User: How can a small protein grip a target whose exposed strand mixes backbone hydrogen-bonding groups with charged side chains, all of which water already satisfies? The target is an ATP-binding protein from Verrucomicrobiota, possibly just one domain, and the binder is a 71-residue minibinder.

Target: MKRTKKKIEFSSHTGNLALMRNYVRAFLERFPFSERQRTLMVLGVDEACTNIIRYAYRLRDDQLISLSLEGGNDCVCLRLRDYGQQAGPNSMKSRPADLIKPGGLGLHLIRNAFDQVDYVLRSRGTELVLTKNLE

Starting binder: MRSKLPKTLKEFVKEAKKFPGYKNFTDEEIKEQLREFYGDIDDDTIIPFEMIKDPDTGFATFIFDYEEEEQ

Predicted complex (target, then binder):
Amino acid sequence: MKRTKKKIEFSSHTGNLALMRNYVRAFLERFPFSERQRTLMVLGVDEACTNIIRYAYRLRDDQLISLSLEGGNDCVCLRLRDYGQQAGPNSMKSRPADLIKPGGLGLHLIRNAFDQVDYVLRSRGTELVLTKNLE
Amino acid sequence: MRSKLPKTLKEFVKEAKKFPGYKNFTDEEIKEQLREFYGDIDDDTIIPFEMIKDPDTGFATFIFDYEEEEQ
């Protein structure tokens, strides 16, 4: 019934993202997603990691990023955790992070890839919960 | 480089703090993170993990697996 869980922990250096992408893709191949769905999910997670590096960690490359991958009966859940600067709920009136840079990819990659996207503020940092339903 | 030496939770924490990403956490913070993943484990529990170190940068990726009851 319950399946495997995998956790991948790495520092906030962009050079680590290629390996992260490989593990995410390999995990997703266990599930009946289309190639397009898998590609979008990998790109979404990659963008989410890039956002952590840029904004939560302010381009520091020695901070922890933790990615948990879990498959259930109805969905796949990916949890991406940082321990950096939070975007507090009370400071959401005009967040610069809602702006997409000209010519760049933004939050829409994450939201296009997953059926549910939740930001959970923790005592330290933030947990991004990404859910993709199984057909 | 890959490394897959058996380590207790206590030993893992001591070694992990030598790498970027973990060195700003207390021992208990690291143990708590692993207990969230593995459940209630003690200092002497062997942690099944892999470490892949990039020889050019020195950064490491740690991979932890957990399997519950299977098909």
């Amino acid at each position: 019934m319950k399946r495997t869980k995998k956790k991948i922990e790495f520092s906030s250096h962009t050079g680590n993202l290629a390996l992260m992408r490989n593990y995410v893709r390999a995990f997703l191949e266990r599930f009946p997603f289309s190639e397009r769905q898998r590609t979008l999910m990998v790109l979404g997670v990659d963008e989410a990691c890039t956002n952590i590096i840029r904004y939560a960690y302010r381009l520091r490359d020695d901070q922890l990023i933790s990615l948990s991958l879990e498959g259930g009966n109805d969905c796949v859940c990916l949890r991406l955790r940082d321990y950096g600067q939070q975007a507090g709920p009370n400071s959401m009136k005009s967040r610069p992070a809602d702006l997409i840079k000209p010519g760049g990819l933004g939050l829409h990659l994450i939201r296009n890839a997953f059926d549910q996207v939740d930001y959970v503020l923790r005592s330290r940092g933030t947990e991004l919960v990404l859910t993709k339903n199984l057909e | 480089m890959r490394s897959k030496l058996p380590k207790t939770l206590k030993e893992f924490v001591k070694e992990a703090k030598k790498f970027p990403g973990y060195k700003n956490f207390t021992d208990e913070e690291i143990k708590e993170q692993l207990r969230e993943f593995y459940g209630d484990i003690d200092d002497d529990t062997i942690i099944p993990f892999e470490m892949i170190k990039d020889p050019d940068t020195g950064f490491a990726t740690f991979i932890f697996d957990y399997e519950e009851e299977e098909q």

Reply: It has to replace that water with well-matched partners. In the starting model, the binder's third strand pairs with the target's backbone at Lys5, Lys7 and Glu9, while a loop and the second helix reach toward target Asp62, Leu64 and Tyr83. All structures and binding effects here are computed predictions, not measurements. Each mutant is compared with the parent, the best binder design so far.

User: What is the expected binding outcome of F12Y+F59Y?

Reply: Probably improved binding, and this mutant becomes the parent. Tyr12, in the first helix, hydrogen-bonds to target Glu9, where Phe12 had no steady contact. Tyr59, on the third strand, still lies against target Ser11 and His13, but also reaches Asp62 and hydrogen-bonds to Asp61. Hydroxyls suit these acidic partners, though either mutation could be responsible.

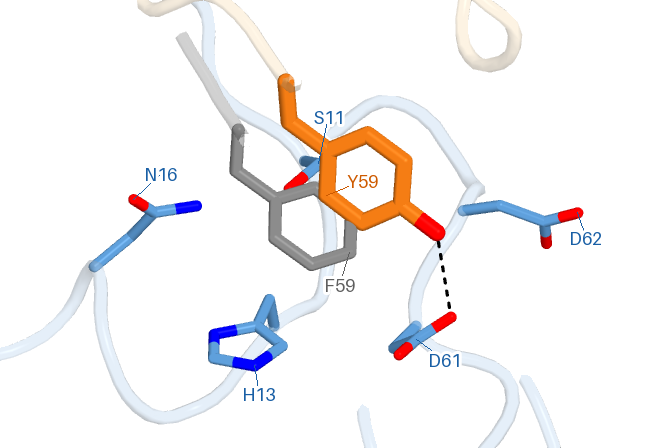
F59Y near target Ser11, His13, Asp61 and Asp62, with the old side chain gray, the new one orange and target residues blue. In every panel, a dashed line is a polar contact in that particular model; some don't hold up in repeat predictions, and the text doesn't count them.

User: Would D65E bind less well than the parent?

Reply: No, it is predicted to bind about as well, so the parent stays. The longer acid on the third strand rests against target Lys6 but lacks the aspartate's salt bridge to it, apparently an even trade.

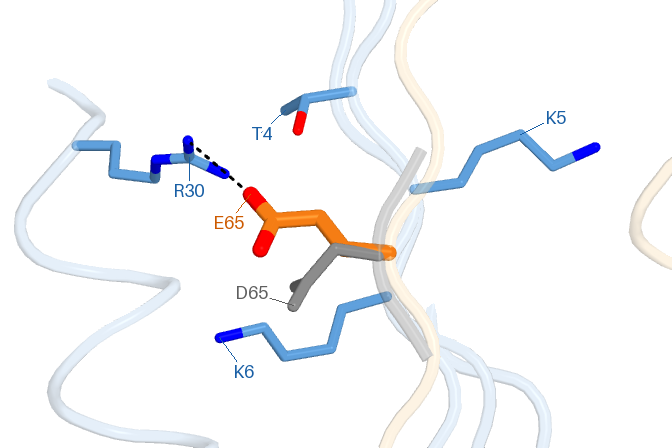
D65E with target Lys6 and Arg30.

User: Evaluate F64I+E70I: better, worse or equivalent?

Reply: A far worse binder, by prediction. Ile64 preserves strand pairing with target Lys7 but loses the ring's contact with Glu9. In the tail, Ile70 bonds to the target's Met1 backbone and touches Arg3, placing a hydrocarbon beside a positive charge. Neither mutation can be blamed individually.

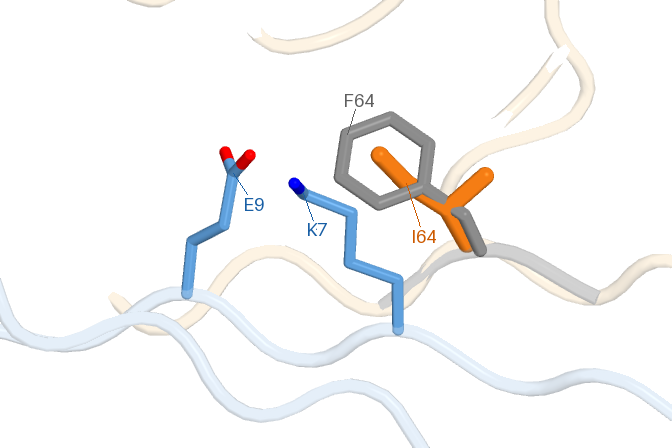
F64I with target Lys7 and Glu9.

User: Assume F62H+Q71S were introduced. Is binding predicted to drop?

Reply: Yes, it is. His62 keeps the backbone bond to target Glu9, and the terminal residue has no steady contact either way. Binder Tyr59 loses its packing on target Asp61, among other shifts. Perhaps the more polar ring supports the strand less well.

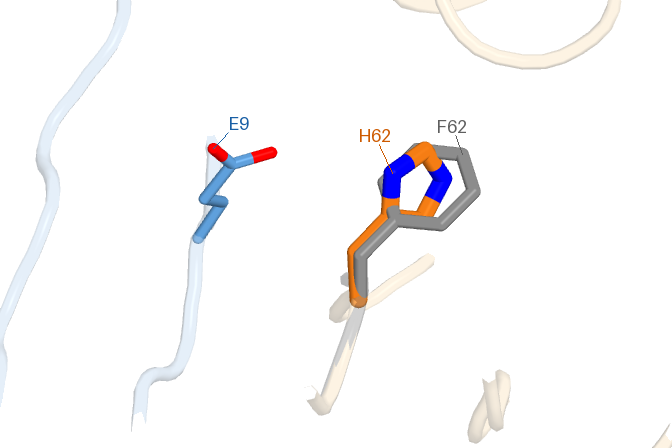
F62H with target Glu9.

User: What should I expect from G21Q+D65E?

Reply: Probably improved binding, and both mutations enter the parent. Gln21 retains the loop's backbone bond to target Asp62 and adds a side chain against Ser11, Gln63 and Leu64. Glu65 now forms a salt bridge with target Lys6. Since D65E alone changed little, filling the space beside the glycine is the likelier cause.

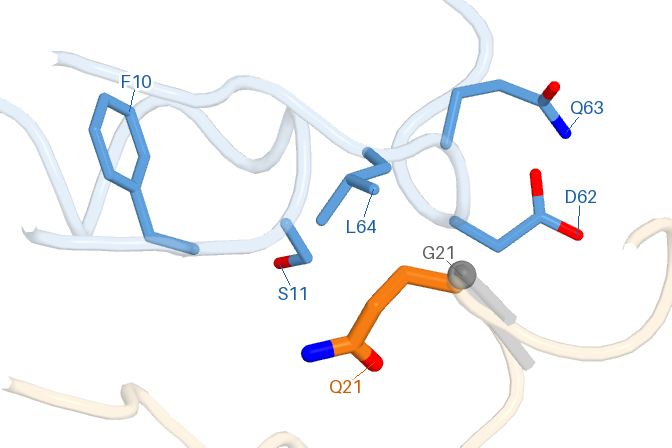
G21Q with target Ser11, Asp62, Gln63 and Leu64.

User: Would Q33L+T61I bind less well than this parent?

Reply: Yes, less well in the prediction. Leu33, in the second helix, keeps target Tyr83 and adds Leu64 and a backbone bond to Lys7. Ile61 touches the same target Ile8, Phe10 and Leu19 as the threonine. Binder Gln21 loses its bond to target Asp62, so the greasier side chains may shift the fit.

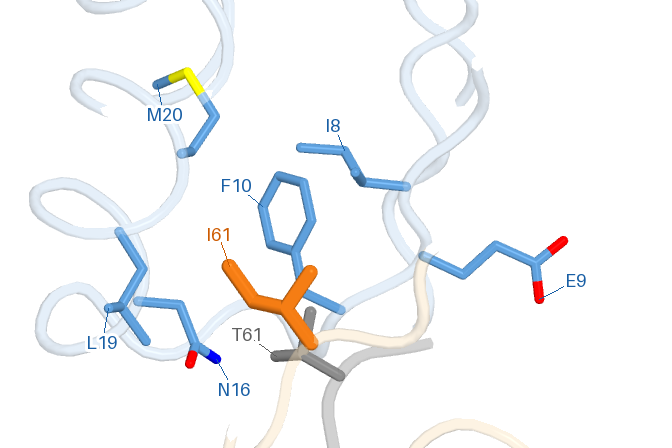
T61I with target Ile8, Phe10 and Leu19.

User: Is Q21K+F64N better, worse or equivalent?

Reply: Predicted equivalent, and not adopted. Lys21 trades target Ser11 and Gln63 for Glu9 and Phe10, keeping Leu64 and the Asp62 bond. Asn64 stays paired with target Lys7 but loses Glu9. A ring at binder position 64 therefore seems dispensable, at least alongside Lys21.

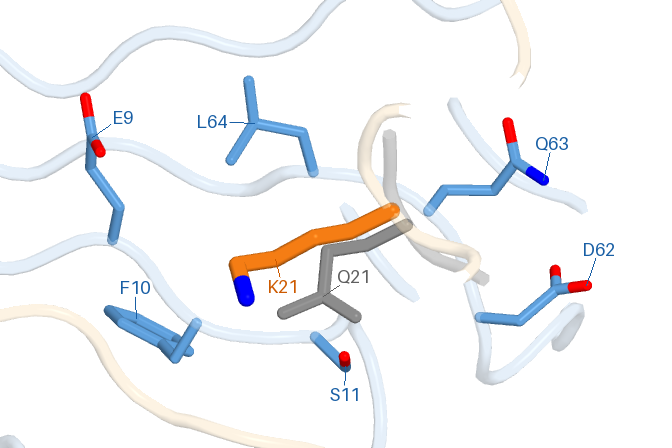
Q21K with target Glu9, Phe10, Asp62 and Leu64.

User: With Y22D+F37E, is binding predicted to drop?

Reply: Yes, steeply. Loop residue Tyr22 hydrogen-bonded to target Glu9 and leaned on Leu64; Asp22 instead puts a negative charge near Glu9. In the second helix, Glu37 gains a salt bridge to target Lys5 and a hydrogen bond to Ser68, but loses the ring's contact with Lys6. Charge repulsion and lost aromatic surface may both contribute.

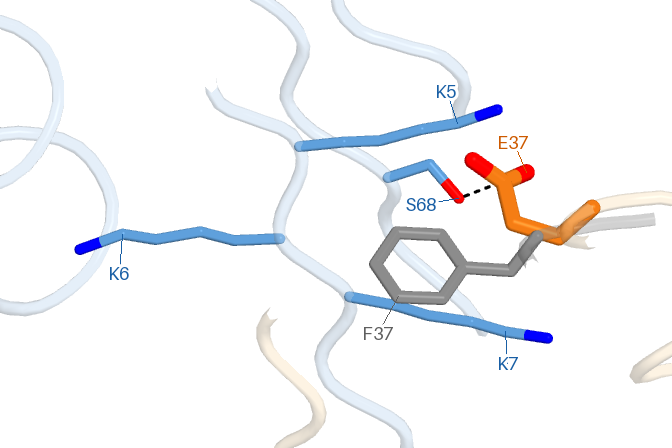
F37E with target Lys5, Lys6, Lys7 and Ser68.

User: What is the expected outcome of P20R+E70Y?

Reply: Probably unchanged binding, so the parent stands. Arg20 forms a salt bridge with target Asp62, which the proline only grazed, but neighboring Gln21 loses its backbone bond there, perhaps cancelling the gain. Tyr70 meets target Met1 just as the glutamate did.

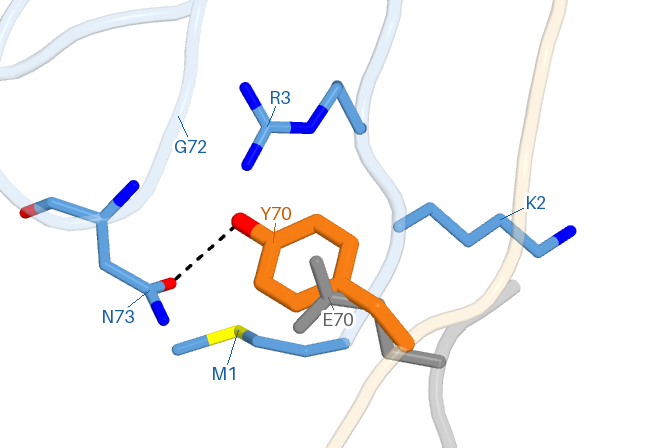
E70Y with target Met1, Lys2 and Arg3.

User: Would Y59L+E69P weaken binding?

Reply: No, the modelled binding is about the same, and neither is kept. Leu59 holds target His13 but gives up Ser11, Asp61 and Asp62, while Pro69 loses target Lys2. The tyrosine's hydrogen bond evidently isn't essential in this setting.

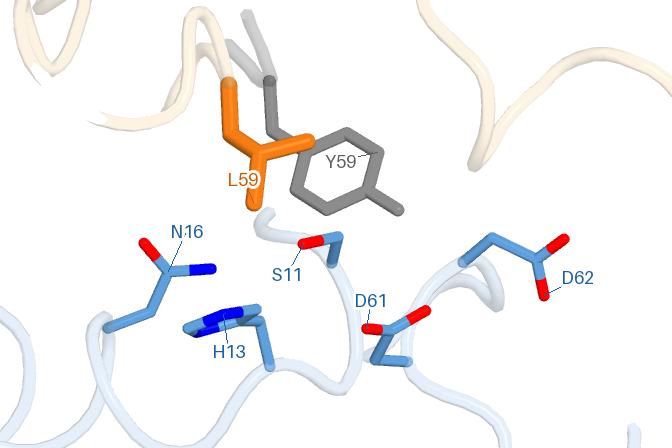
Y59L with target Ser11, His13, Asp61 and Asp62.

User: How does E29D rate: better, worse or equivalent?

Reply: Equivalent by prediction, so Glu29 stays. The shorter acid in the second helix still forms the salt bridge with target Arg124, whose flexible side chain can presumably accommodate either length.

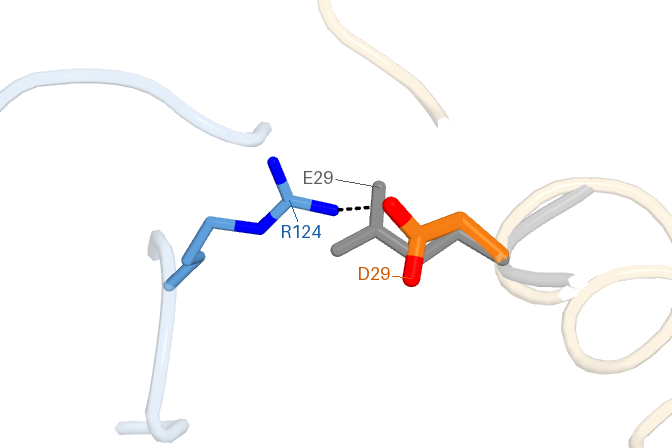
E29D with target Arg124.

User: Suppose K23R+Y66R were introduced. Is binding predicted to fall?

Reply: No, it should stay level, and the parent is unchanged. Loop residue 23 loses both a salt bridge to target Asp62 and an unfavorable approach to Arg60. Arg66 keeps its backbone pairing and packing with target Lys5 despite their like charges. A new salt bridge from binder Glu68 to that lysine may compensate.

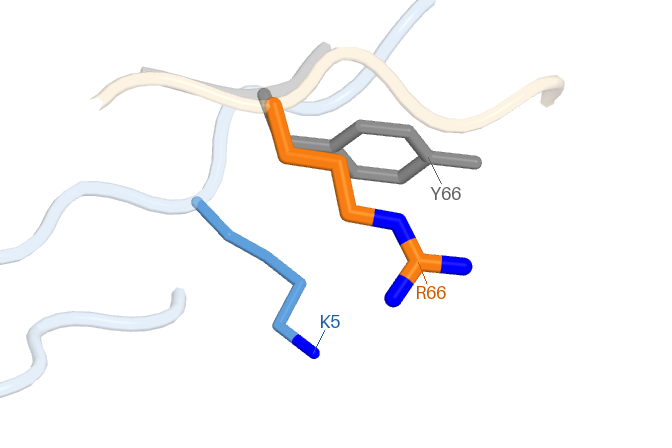
Y66R with target Lys5.

User: What is expected of Y22L+F64Q?

Reply: Probably greatly diminished binding. Leu22 still touches target Leu64 but cannot hydrogen-bond to Glu9. Gln64 stays paired with target Lys7 but also leaves Glu9, as does binder Tyr12. Because F64N was tolerated and both mutants lacking Tyr22 fare badly, losing that tyrosine is the stronger suspect, though it is never isolated.

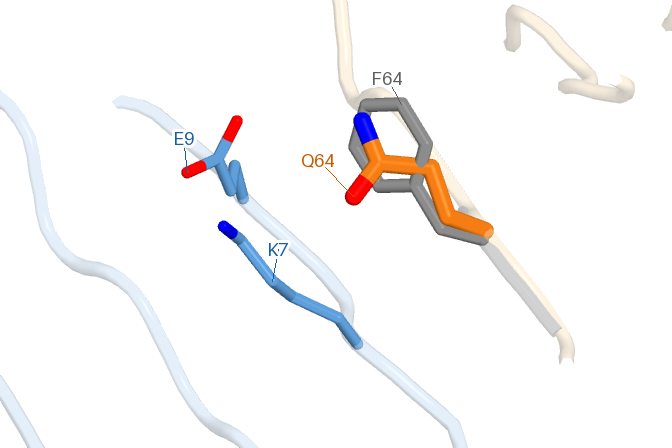
F64Q with target Lys7 and Glu9.

User: Would F37P+F62I bind less well than the parent?

Reply: Yes, weaker binding is predicted. Phe37 lay across target Lys5, Lys6 and Lys7; proline only brushes Lys5 and Lys7, loses the backbone bond to Lys5 and may distort the helix. Ile62 stays paired with target Glu9. Both mutants lacking Phe62 decline, so that ring may matter too.

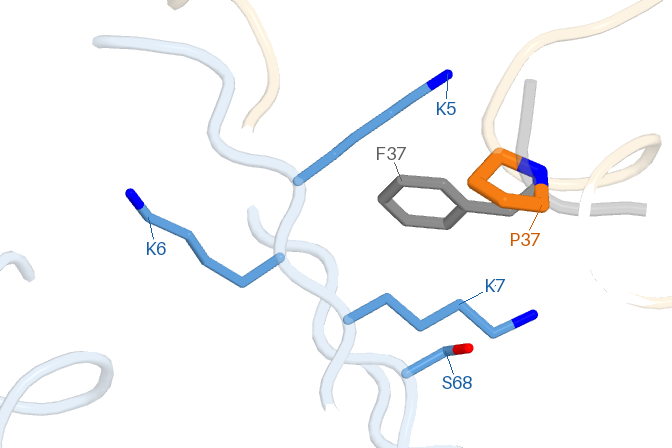
F37P with target Lys5, Lys6 and Lys7.

User: Evaluate E67L+E68N against the parent.

Reply: Predicted equivalent, and not carried forward. At the end of the third strand, Leu67 loses a salt bridge to target Arg30, and Asn68 loses backbone pairing with Arg3. Binder Glu36 gains a salt bridge to target Arg81. This end of the strand seems to contribute little.

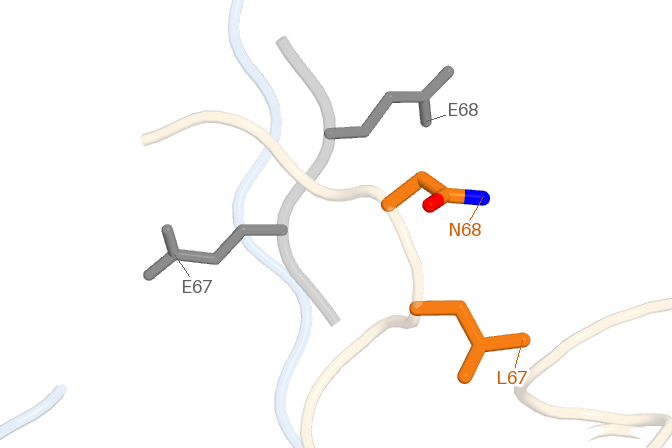
E67L+E68N, with the old binder laid onto the new pose and no target residue close enough to draw.

User: Assume P6S is made. Is binding predicted to drop?

Reply: No, it is predicted to rise, and Ser6 joins the parent. Neither proline nor serine at this first-strand position steadily touches the target. Binder Gln33 gains a backbone bond to target Lys7 while Tyr12 loses Glu9, but that exchange also occurs in mutants that don't improve. The contacts leave the gain unexplained.

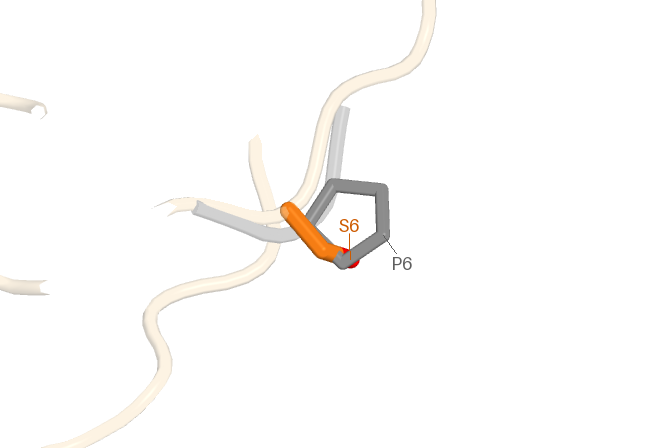
P6S, with no target residue close enough to draw.

User: What is the likely outcome of D54N+Y66D?

Reply: Probably unchanged binding, so neither is adopted. Position 54, on the second strand, has no steady target contact before or after. Asp66 loses the ring's packing against target Lys5 but keeps the backbone bond, which may be what counts here.

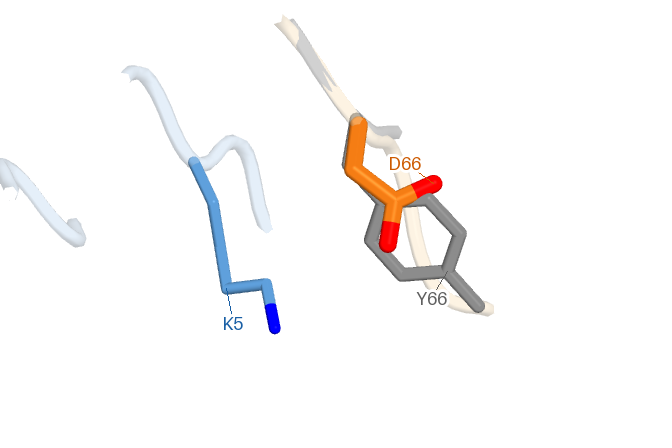
Y66D with target Lys5.

User: Would Y66W+E70D bind less well?

Reply: No, about as well in the model, and the parent stays. Trp66 reproduces the tyrosine's contacts with target Lys5. Asp70 exchanges a salt bridge to target Arg3 for contact with Lys2, which binder Glu67 also pairs with. The acidic tail appears to switch partners easily.

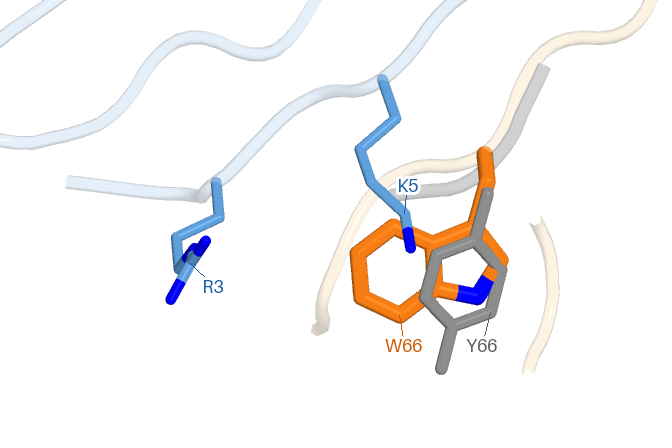
Y66W with target Arg3 and Lys5.

User: Evaluate D54N alone.

Reply: Predicted equivalent, so Asp54 remains. Neither side chain makes steady contact with the target. New links from binder Glu50 to target Tyr23 and from binder Glu67 to target Lys2 bring no clear benefit.

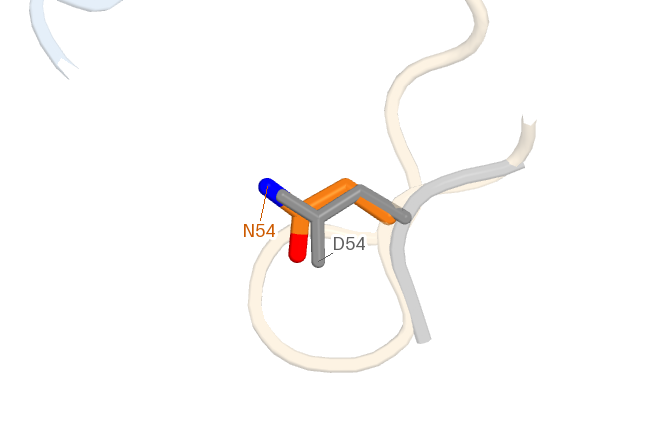
D54N, with no target residue close enough to draw.

User: Which design comes out best, and what does this target want?

Reply: The best carries P6S+F12Y+G21Q+F59Y+D65E. It is predicted to bind far better than the starting design, with a confidently modelled interface.

Final binder: MRSKLSKTLKEYVKEAKKFPQYKNFTDEEIKEQLREFYGDIDDDTIIPFEMIKDPDTGYATFIFEYEEEEQ

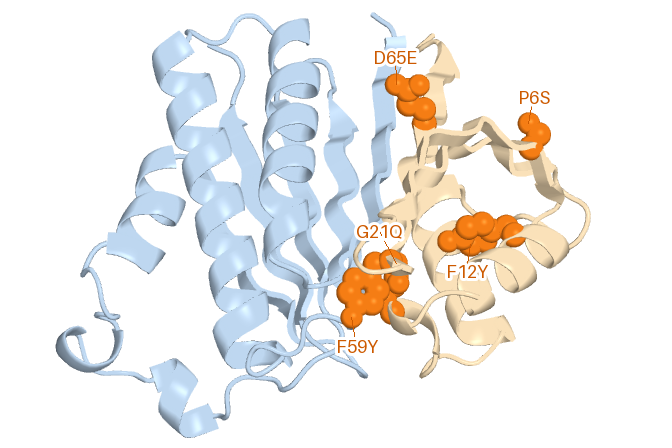
The final complex, with the target pale blue, the binder pale orange and side chains that differ from the start as orange spheres.

The predictions favor a strand whose backbone pairs with target Glu9, Lys7 and Lys5 through binder positions 62, 64 and 66. Around it, they favor Tyr22 reaching target Glu9 and Leu64, Phe37 covering the hydrocarbon stems of the target's lysines, and Phe62 within the strand. These preferences are inferred from paired mutations.

At binder position 21, a long polar side chain against target Leu64 looks preferable to glycine. Tyr12 and Tyr59 help as a pair, although their hydrogen bonds seem dispensable. Serine is favored over proline at position 6, for unclear reasons. Either acid serves at 29 and 65, facing target Arg124 and Lys6, while position 66 accepts aromatic or charged side chains.

The predictions argue against an acid at binder position 22 beside target Glu9, against stripping the rings from 22, 37 or 62, and against the hydrophobic pairs Q33L+T61I and F64I+E70I. Extra contacts or salt bridges alone are no assurance of better predicted binding.